Biochemist: The target is the putative uridine kinase C227.14 from Schizosaccharomyces pombe: MALQVDAPDVSSYDELYNRAVELLKHQQRVLIGLAGGPGSGKSTLCAILAKAWNERFGSEIVKIIPMDGFHYSLEELDRFDNPEKARALRGAEWTFDADLFYSLVRLMKKITDRELYAPSFDHAIGDPVVDDICVEPKNRILIFEGNYLLLNKPPWSDACKLYDIKAYLPVEHSVARARVAHRHLVSGLCATEEEAIERTDRNDMINLTFVEKNMVTPDIVLQQLRLKTVKTSSL

The binder is a nanobody, which starts as: QWQLVESGGGLVQAGGSLRLSCTASGFTFSRYYMGWYRQTAGNEREWVAFITWGGKTTYADSVKGRFTISRDNAKNTVYLQMNSLKPEDTAVYYCAKIDYEGSFDYWGQGTPVTVSS

Structure prediction before any mutation:
Amino acid sequence: MALQVDAPDVSSYDELYNRAVELLKHQQRVLIGLAGGPGSGKSTLCAILAKAWNERFGSEIVKIIPMDGFHYSLEELDRFDNPEKARALRGAEWTFDADLFYSLVRLMKKITDRELYAPSFDHAIGDPVVDDICVEPKNRILIFEGNYLLLNKPPWSDACKLYDIKAYLPVEHSVARARVAHRHLVSGLCATEEEAIERTDRNDMINLTFVEKNMVTPDIVLQQLRLKTVKTSSL
Amino acid sequence: QWQLVESGGGLVQAGGSLRLSCTASGFTFSRYYMGWYRQTAGNEREWVAFITWGGKTTYADSVKGRFTISRDNAKNTVYLQMNSLKPEDTAVYYCAKIDYEGSFDYWGQGTPVTVSS
Repeated sequence: MALQVDAPDVSSYDELYNRAVELLKHQQRVLIGLAGGPGSGKSTLCAILAKAWNERFGSEIVKIIPMDGFHYSLEELDRFDNPEKARALRGAEWTFDADLFYSLVRLMKKITDRELYAPSFDHAIGDPVVDDICVEPKNRILIFEGNYLLLNKPPWSDACKLYDIKAYLPVEHSVARARVAHRHLVSGLCATEEEAIERTDRNDMINLTFVEKNMVTPDIVLQQLRLKTVKTSSL
Repeated sequence: QWQLVESGGGLVQAGGSLRLSCTASGFTFSRYYMGWYRQTAGNEREWVAFITWGGKTTYADSVKGRFTISRDNAKNTVYLQMNSLKPEDTAVYYCAKIDYEGSFDYWGQGTPVTVSS
């Protein structure tokens, strides 16, 4: 399935690019923390930006590090006090290994002259894949993307002190709700549309509201994507 | 309080092998990169090898193909297998817990390695 983007207002994307390029004149690596709640389209935006910027530079100067690789594994969730609750509410802030994420941000900021690795998340397996993302010295712009990157709660807020640029992608709640519910249905997490909507309301929309109410001030607020040919965006 | 205790150093002839060990305590060992550094008299410490949380390894060019870093998370231990040793490998070897602040302030006493020609 190909995603298409309507000709969006790109001024905020250009601002992000221009700030990152200016910093590259003075430092080896630039860290961008790009936050958005569930259903914001942050992963799609990051992929579009990385492709465009890498093409401009003629090299893989941008590397994306999704926060979803820092989910606690299902095995780890099973060791929580209430494993049924932890699995049911997976995606909530406390179901991510925030300390490990903060440790990675510190490493990537400090060590720029050798290969480092970050975990990814395999949606087919439903679990993290350790060391799946290779970060090389040529990757001078790192975009961390996820729900909680700008959360005003330690250690997420400690990681904010390390990002060179804090970016936020807002989303209207009706748009987010429809996107997330569709994703639950097509991924097989929910068997029916009604189940998908209920799960979205009980989990993902609560997480979206939590992010909106508890974030540090971003440096840049990004314009939302318009996904043209996707029927699932019928809100 | 966390600790790192290196062992396994000694005197060896060029072309020989040594295996260094570093036992860690006081932190959740499996959640950190671990590494080896070395230092000769009058010089800054130089990086030798890293091992990630999941066991992927990276090496300095000067030791690639000769040294192997490994870890045993159940024993909280990181190893450095050093083969085909050269006189220029002579140094005090330190293991390190790798993070932004810990990699510079938290070193063990090291284990000396001397490679005779």

What site are we considering?

Structural biologist: A patch of the target comprising helical residues such as L100, R106 and L107, a strand with L116 and Y117, and nearby loops. Numbering is sequential along each chain, not by antibody convention. All structures and binding outcomes here are computed, and none has been measured.

Biochemist: Call the best design so far the template. The starting nanobody has no reliable placement on the target. With the replacements G54R and T58N in CDR2 and I98V in CDR3, does it attach better?

Structural biologist: No, it is predicted to attach less well, so the template stays. The variant cannot be placed reliably either, leaving no contacts to explain why.

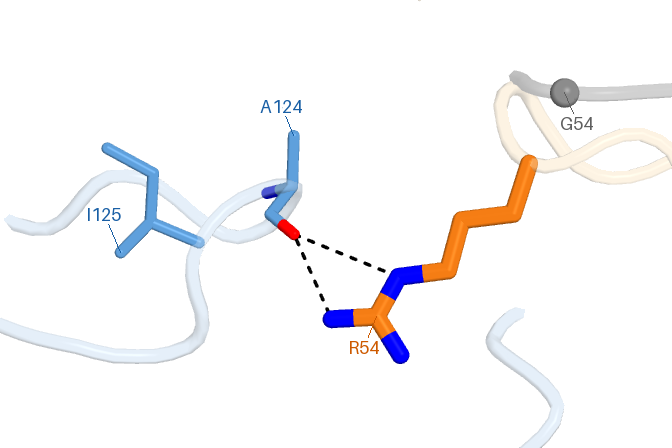
G54R near target A124 and I125, with the old binder laid onto the new pose (old side chain gray, new orange, target residues blue). Here and below, any dashes link polar atoms that lie close in one sampled model; the text counts only contacts that most of the models share.

Biochemist: From the same unplaced start, do K97A, I98V, D99P, S103E and F104Y in the binder's CDR3 damage binding?

Structural biologist: They don't; predicted binding improves, and this becomes the template. Binder V98 now rests against target L107, and P99 against target S103, R106 and L107. The others make no lasting contact. Shedding charge beside a leucine may help, but no single replacement can take the credit.

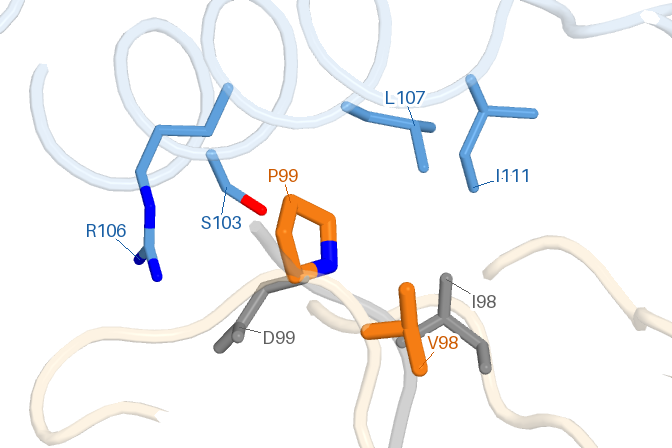
D99P and I98V with target S103, R106, L107 and I111.

Biochemist: Neither S30 in CDR1 nor E103 in CDR3 holds on to the target. Is S30R with E103D favourable or unfavourable?

Structural biologist: Neither; it looks neutral in the predictions, and the template stands. Binder R30 forms a salt bridge with target E76, while D103 stays unengaged. That one bridge may not repay the cost of displacing water.

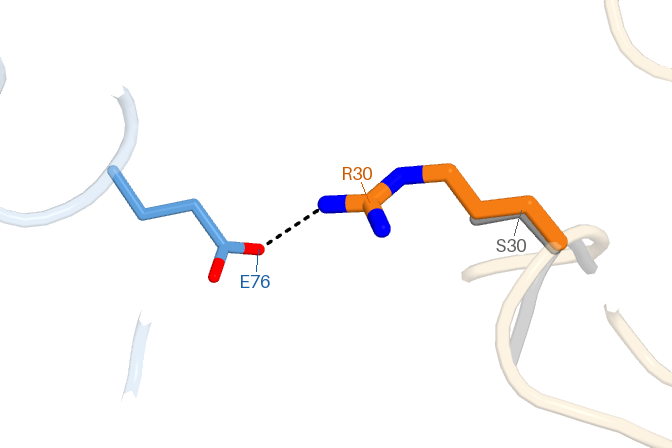
S30R with target E76.

Biochemist: Binder T58 in CDR2 lies against target R114, and Y100 in CDR3 grazes target R106. Does the T58I, Y100E variant gain or lose affinity?

Structural biologist: It gains a great deal of predicted affinity and becomes the template. Binder I58 lies against target E115 and Y117, and E100 makes a backbone hydrogen bond to target R106, although binder R31 loses a salt bridge with target E76. Isoleucine plausibly suits the tyrosine ring and glutamate the basic helix, but their shares cannot be separated.

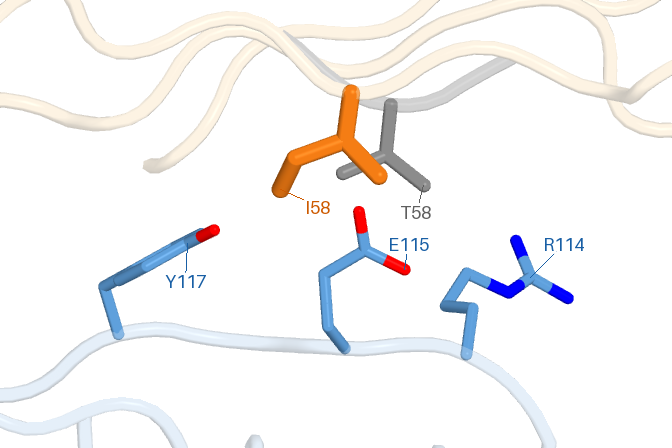
T58I with target R114, E115 and Y117.

Biochemist: In CDR3, V98 now touches target I111, E101 brushes target R106, and E103 has no partner. After V98F, E101P and E103D, does the binder attach better?

Structural biologist: No, in the model it probably attaches less well, so none is kept. F98 still meets target I111, P101 and D103 make no lasting contact, and binder P99 loses target L107. The larger ring may nudge the loop off the helix.

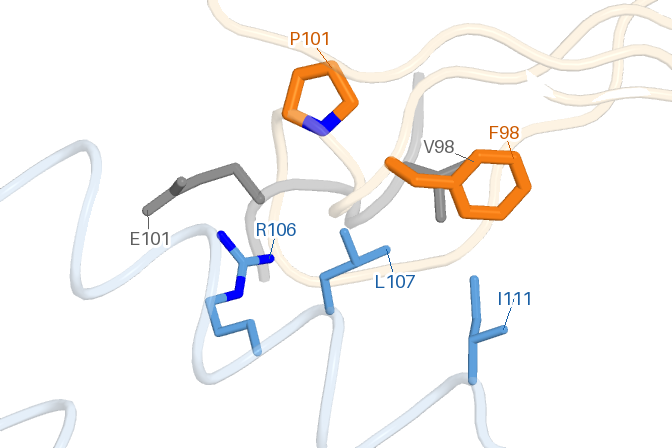
V98F and E101P with target R106, L107 and I111.

Biochemist: Binder S30 and E103 still lack partners, and E101 only skims target R106. Do S30R, E101P and E103D together damage binding?

Structural biologist: They don't; modelled binding improves, and all three join the template. Binder R30 bridges to target E76 and D97, and R31 gains a backbone hydrogen bond to target S103. P101 only skims target R106, and D103 remains free. Arginine may pay off here because it also reaches the aspartate, unlike in its neutral round, though the proline and the changed template could matter too.

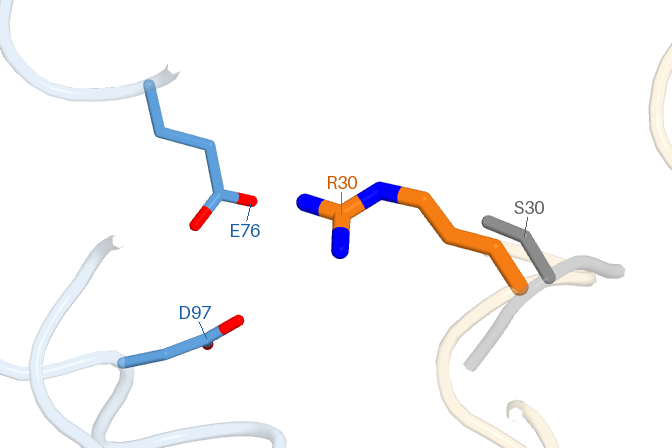
S30R with target E76 and D97.

Biochemist: Besides those R30 bridges, binder V98 contacts target L107, while E100 has its hydrogen bond and salt bridges with target R106 and K110. Are R30S, V98I and E100Y favourable or unfavourable?

Structural biologist: Strongly unfavourable, as predicted, so the template stays. S30 holds nothing, I98 only grazes target L107 and I111, and Y100 scarcely reaches target R106 and K110. Binder R31 also loses target D99 and S103, and T52 loses target Y117. Removing charge pairs from both loops is a likely cause.

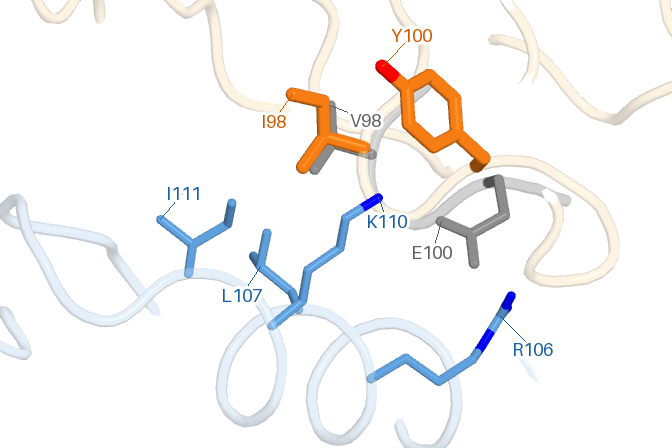
E100Y and V98I with target R106, L107, K110 and I111.

Biochemist: From those same contacts, with binder Y104 making none, does the V98I, E100Y, Y104H variant gain or lose affinity?

Structural biologist: It loses predicted affinity and is set aside. I98 keeps target L107, and H104 is unengaged. Y100 retains the backbone hydrogen bond to target R106 but cannot form salt bridges, and binder R30 loses target D97. The milder loss than in the previous round suggests that keeping R30 helps.

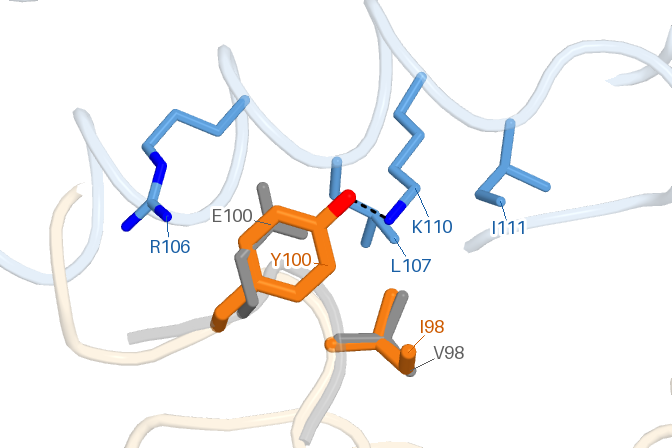
E100Y and V98I beside target R106, L107, K110 and I111.

Biochemist: Binder A97 has no target partner, and V98 sits on target L107. After A97T and V98I, is attachment better?

Structural biologist: No, it is predicted to be far weaker, and the template holds. T97 has no partner either, and I98 still sits on target L107, so the contacts don't explain the drop.

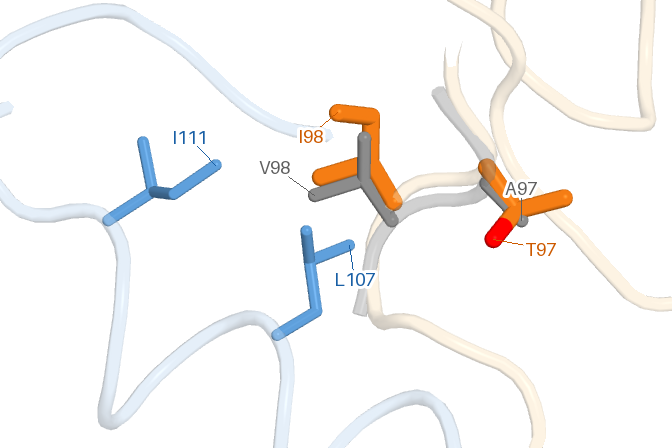
V98I and A97T with target L107 and I111.

Biochemist: In CDR2, W53 lies against target L100 and L104. G35 in CDR1 has no partner, and binder V98 touches target L107. Do G35S, W53L and V98I damage binding?

Structural biologist: They do; computed binding suffers slightly, and they are dropped. L53 keeps only target L104, S35 is unengaged, and I98 meets target L107 and I111. Binder T52 and I58 lose their packing with target Y117, and T52 also with target D131. Leucine may cover the patch less fully than a ring, though it isn't tested alone.

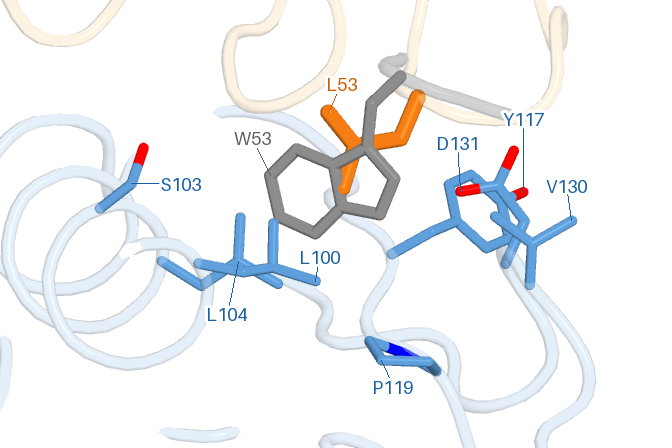
W53L with target residues including L100, L104, Y117 and D131.

Biochemist: Binder A96, at the base of CDR3, makes no lasting target contact, while V98 has target L107. Is A96T with V98I favourable or unfavourable?

Structural biologist: Unfavourable in the predictions, so the template remains. T96 finds no partner and I98 keeps target L107, but binder R30 loses its salt bridges and R31 its packing with target D99. Extra bulk in CDR3 may shift how CDR1 meets the target.

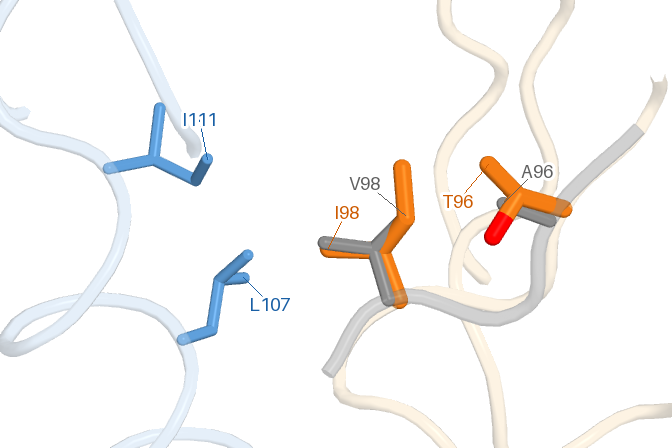
V98I and A96T with target L107 and I111.

Biochemist: Binder W53 covers target L100 and L104. Does W53F alone gain or lose affinity?

Structural biologist: It gains predicted affinity and becomes the template. F53 touches the same leucines, so the contacts don't show why. Perhaps a smaller, wholly nonpolar ring fits more easily while still spanning both, which L53 does not.

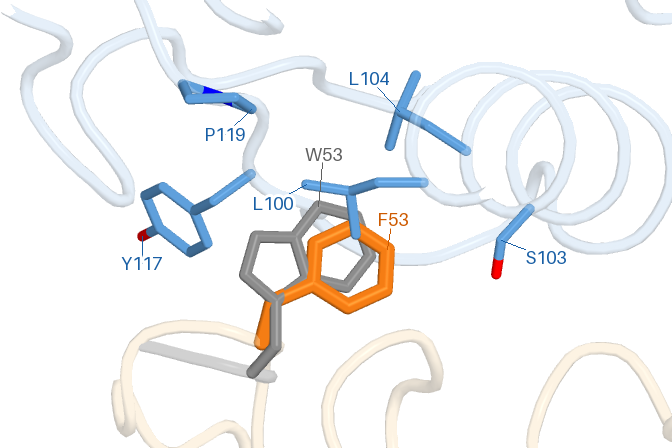
W53F with target L100, S103, L104, Y117 and P119.

Biochemist: T52 in CDR2 nestles against target Y117 and D131, hydrogen bonding to the aspartate. After T52R, does the binder attach better?

Structural biologist: No, it is predicted to attach far less well, so T52 stays. The binder no longer has a reliable placement. Arginine could in principle pair with aspartate, but it is probably too long for this spot.

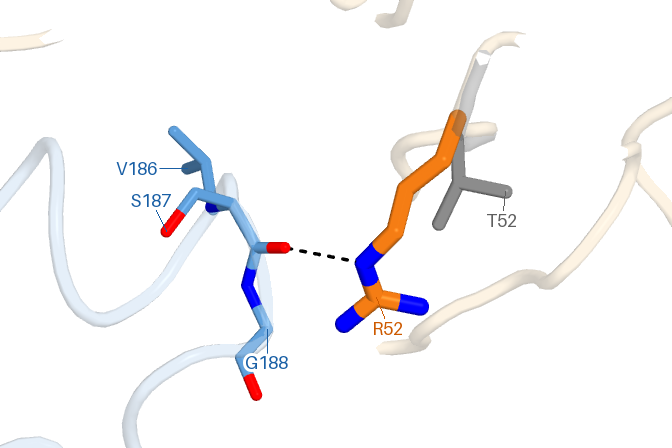
T52R near target V186, S187 and G188, with the old binder laid onto the new pose.

Biochemist: Binder I58 contacts target E115 and Y117, V98 contacts target L107 and I111, and Y106 in CDR3 is free. Do I58Q, V98I and Y106H damage binding?

Structural biologist: They do; modelled binding suffers, and the template is unchanged. Q58 hydrogen bonds to the backbone of target E115 but leaves Y117. I98 only brushes its partners, and H106 has none. Binder G54 gains a backbone hydrogen bond to target D131, yet F50 loses packing with target I111, and T52 with target Y117 and D131. The new polar bonds seem not to repay the lost packing.

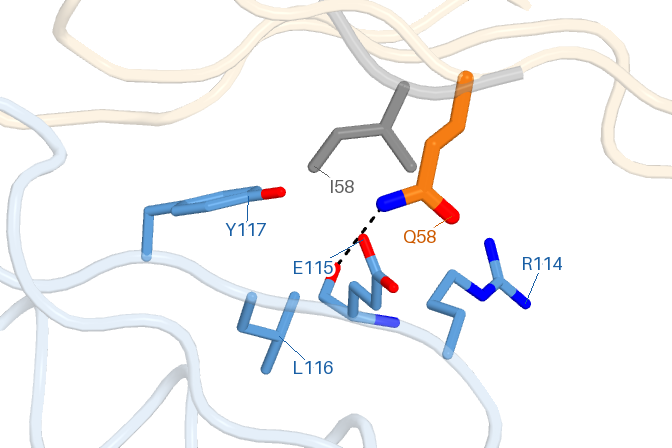
I58Q with target R114, E115, L116 and Y117.

Biochemist: With binder I58 again on target E115 and Y117, and the others as before, are I58H, V98I and Y106H favourable or unfavourable?

Structural biologist: Unfavourable by prediction, so none is carried forward. H58 touches target E115 but not Y117, I98 keeps target L107 and I111, and H106 is free. Binder G54, F50 and T52 change as in the previous round. Both results suggest that position 58 suits an aliphatic side chain, though the accompanying replacements could contribute.

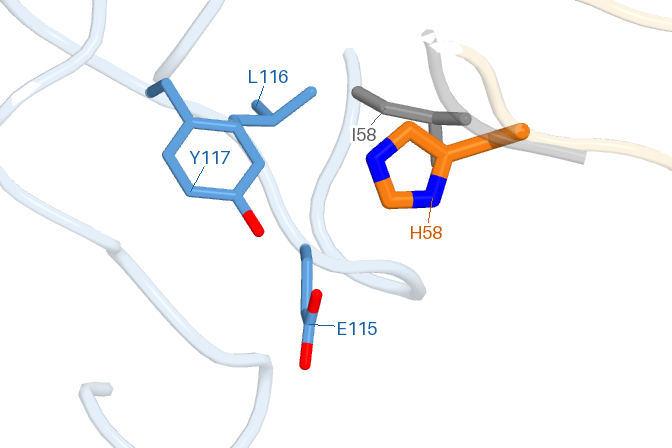
I58H with target E115, L116 and Y117.

Biochemist: Which design is best overall?

Structural biologist: The template from the W53F round, which has a confidently modelled interface and far better predicted binding than the start. It carries S30R, W53F, T58I, K97A, I98V, D99P, Y100E, E101P, S103D and F104Y.

Its sequence is: QWQLVESGGGLVQAGGSLRLSCTASGFTFRRYYMGWYRQTAGNEREWVAFITFGGKTIYADSVKGRFTISRDNAKNTVYLQMNSLKPEDTAVYYCAAVPEPGDYDYWGQGTPVTVSS

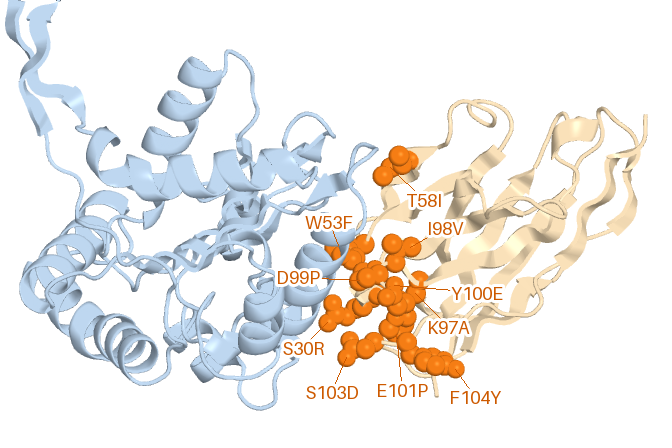
The whole final complex, with the target pale blue, the binder pale orange and side chains that differ from the start as orange spheres.

Biochemist: So what does this target want from a binder?

Structural biologist: The predictions favour a closely fitted nonpolar centre. That means phenylalanine at binder 53 over target L100 and L104, compact V98 and P99 around target L107, and isoleucine at 58 against target Y117. The binder's aromatic Y33, W47 and F50 extend that surface, while small, polar T52 bonds to target D131.

At the edges they favour complementary charges: binder R30 and R31 facing target E76, D97 and D99, and binder E100 facing target R106 and K110.

In the binder, they argue against arginine at 52 and, less directly, against removing those charges, polar residues at 58, and threonine at 96 or 97. Every variant that enlarges V98 also fares worse or probably worse, though always alongside other replacements, so valine is the safer predicted choice.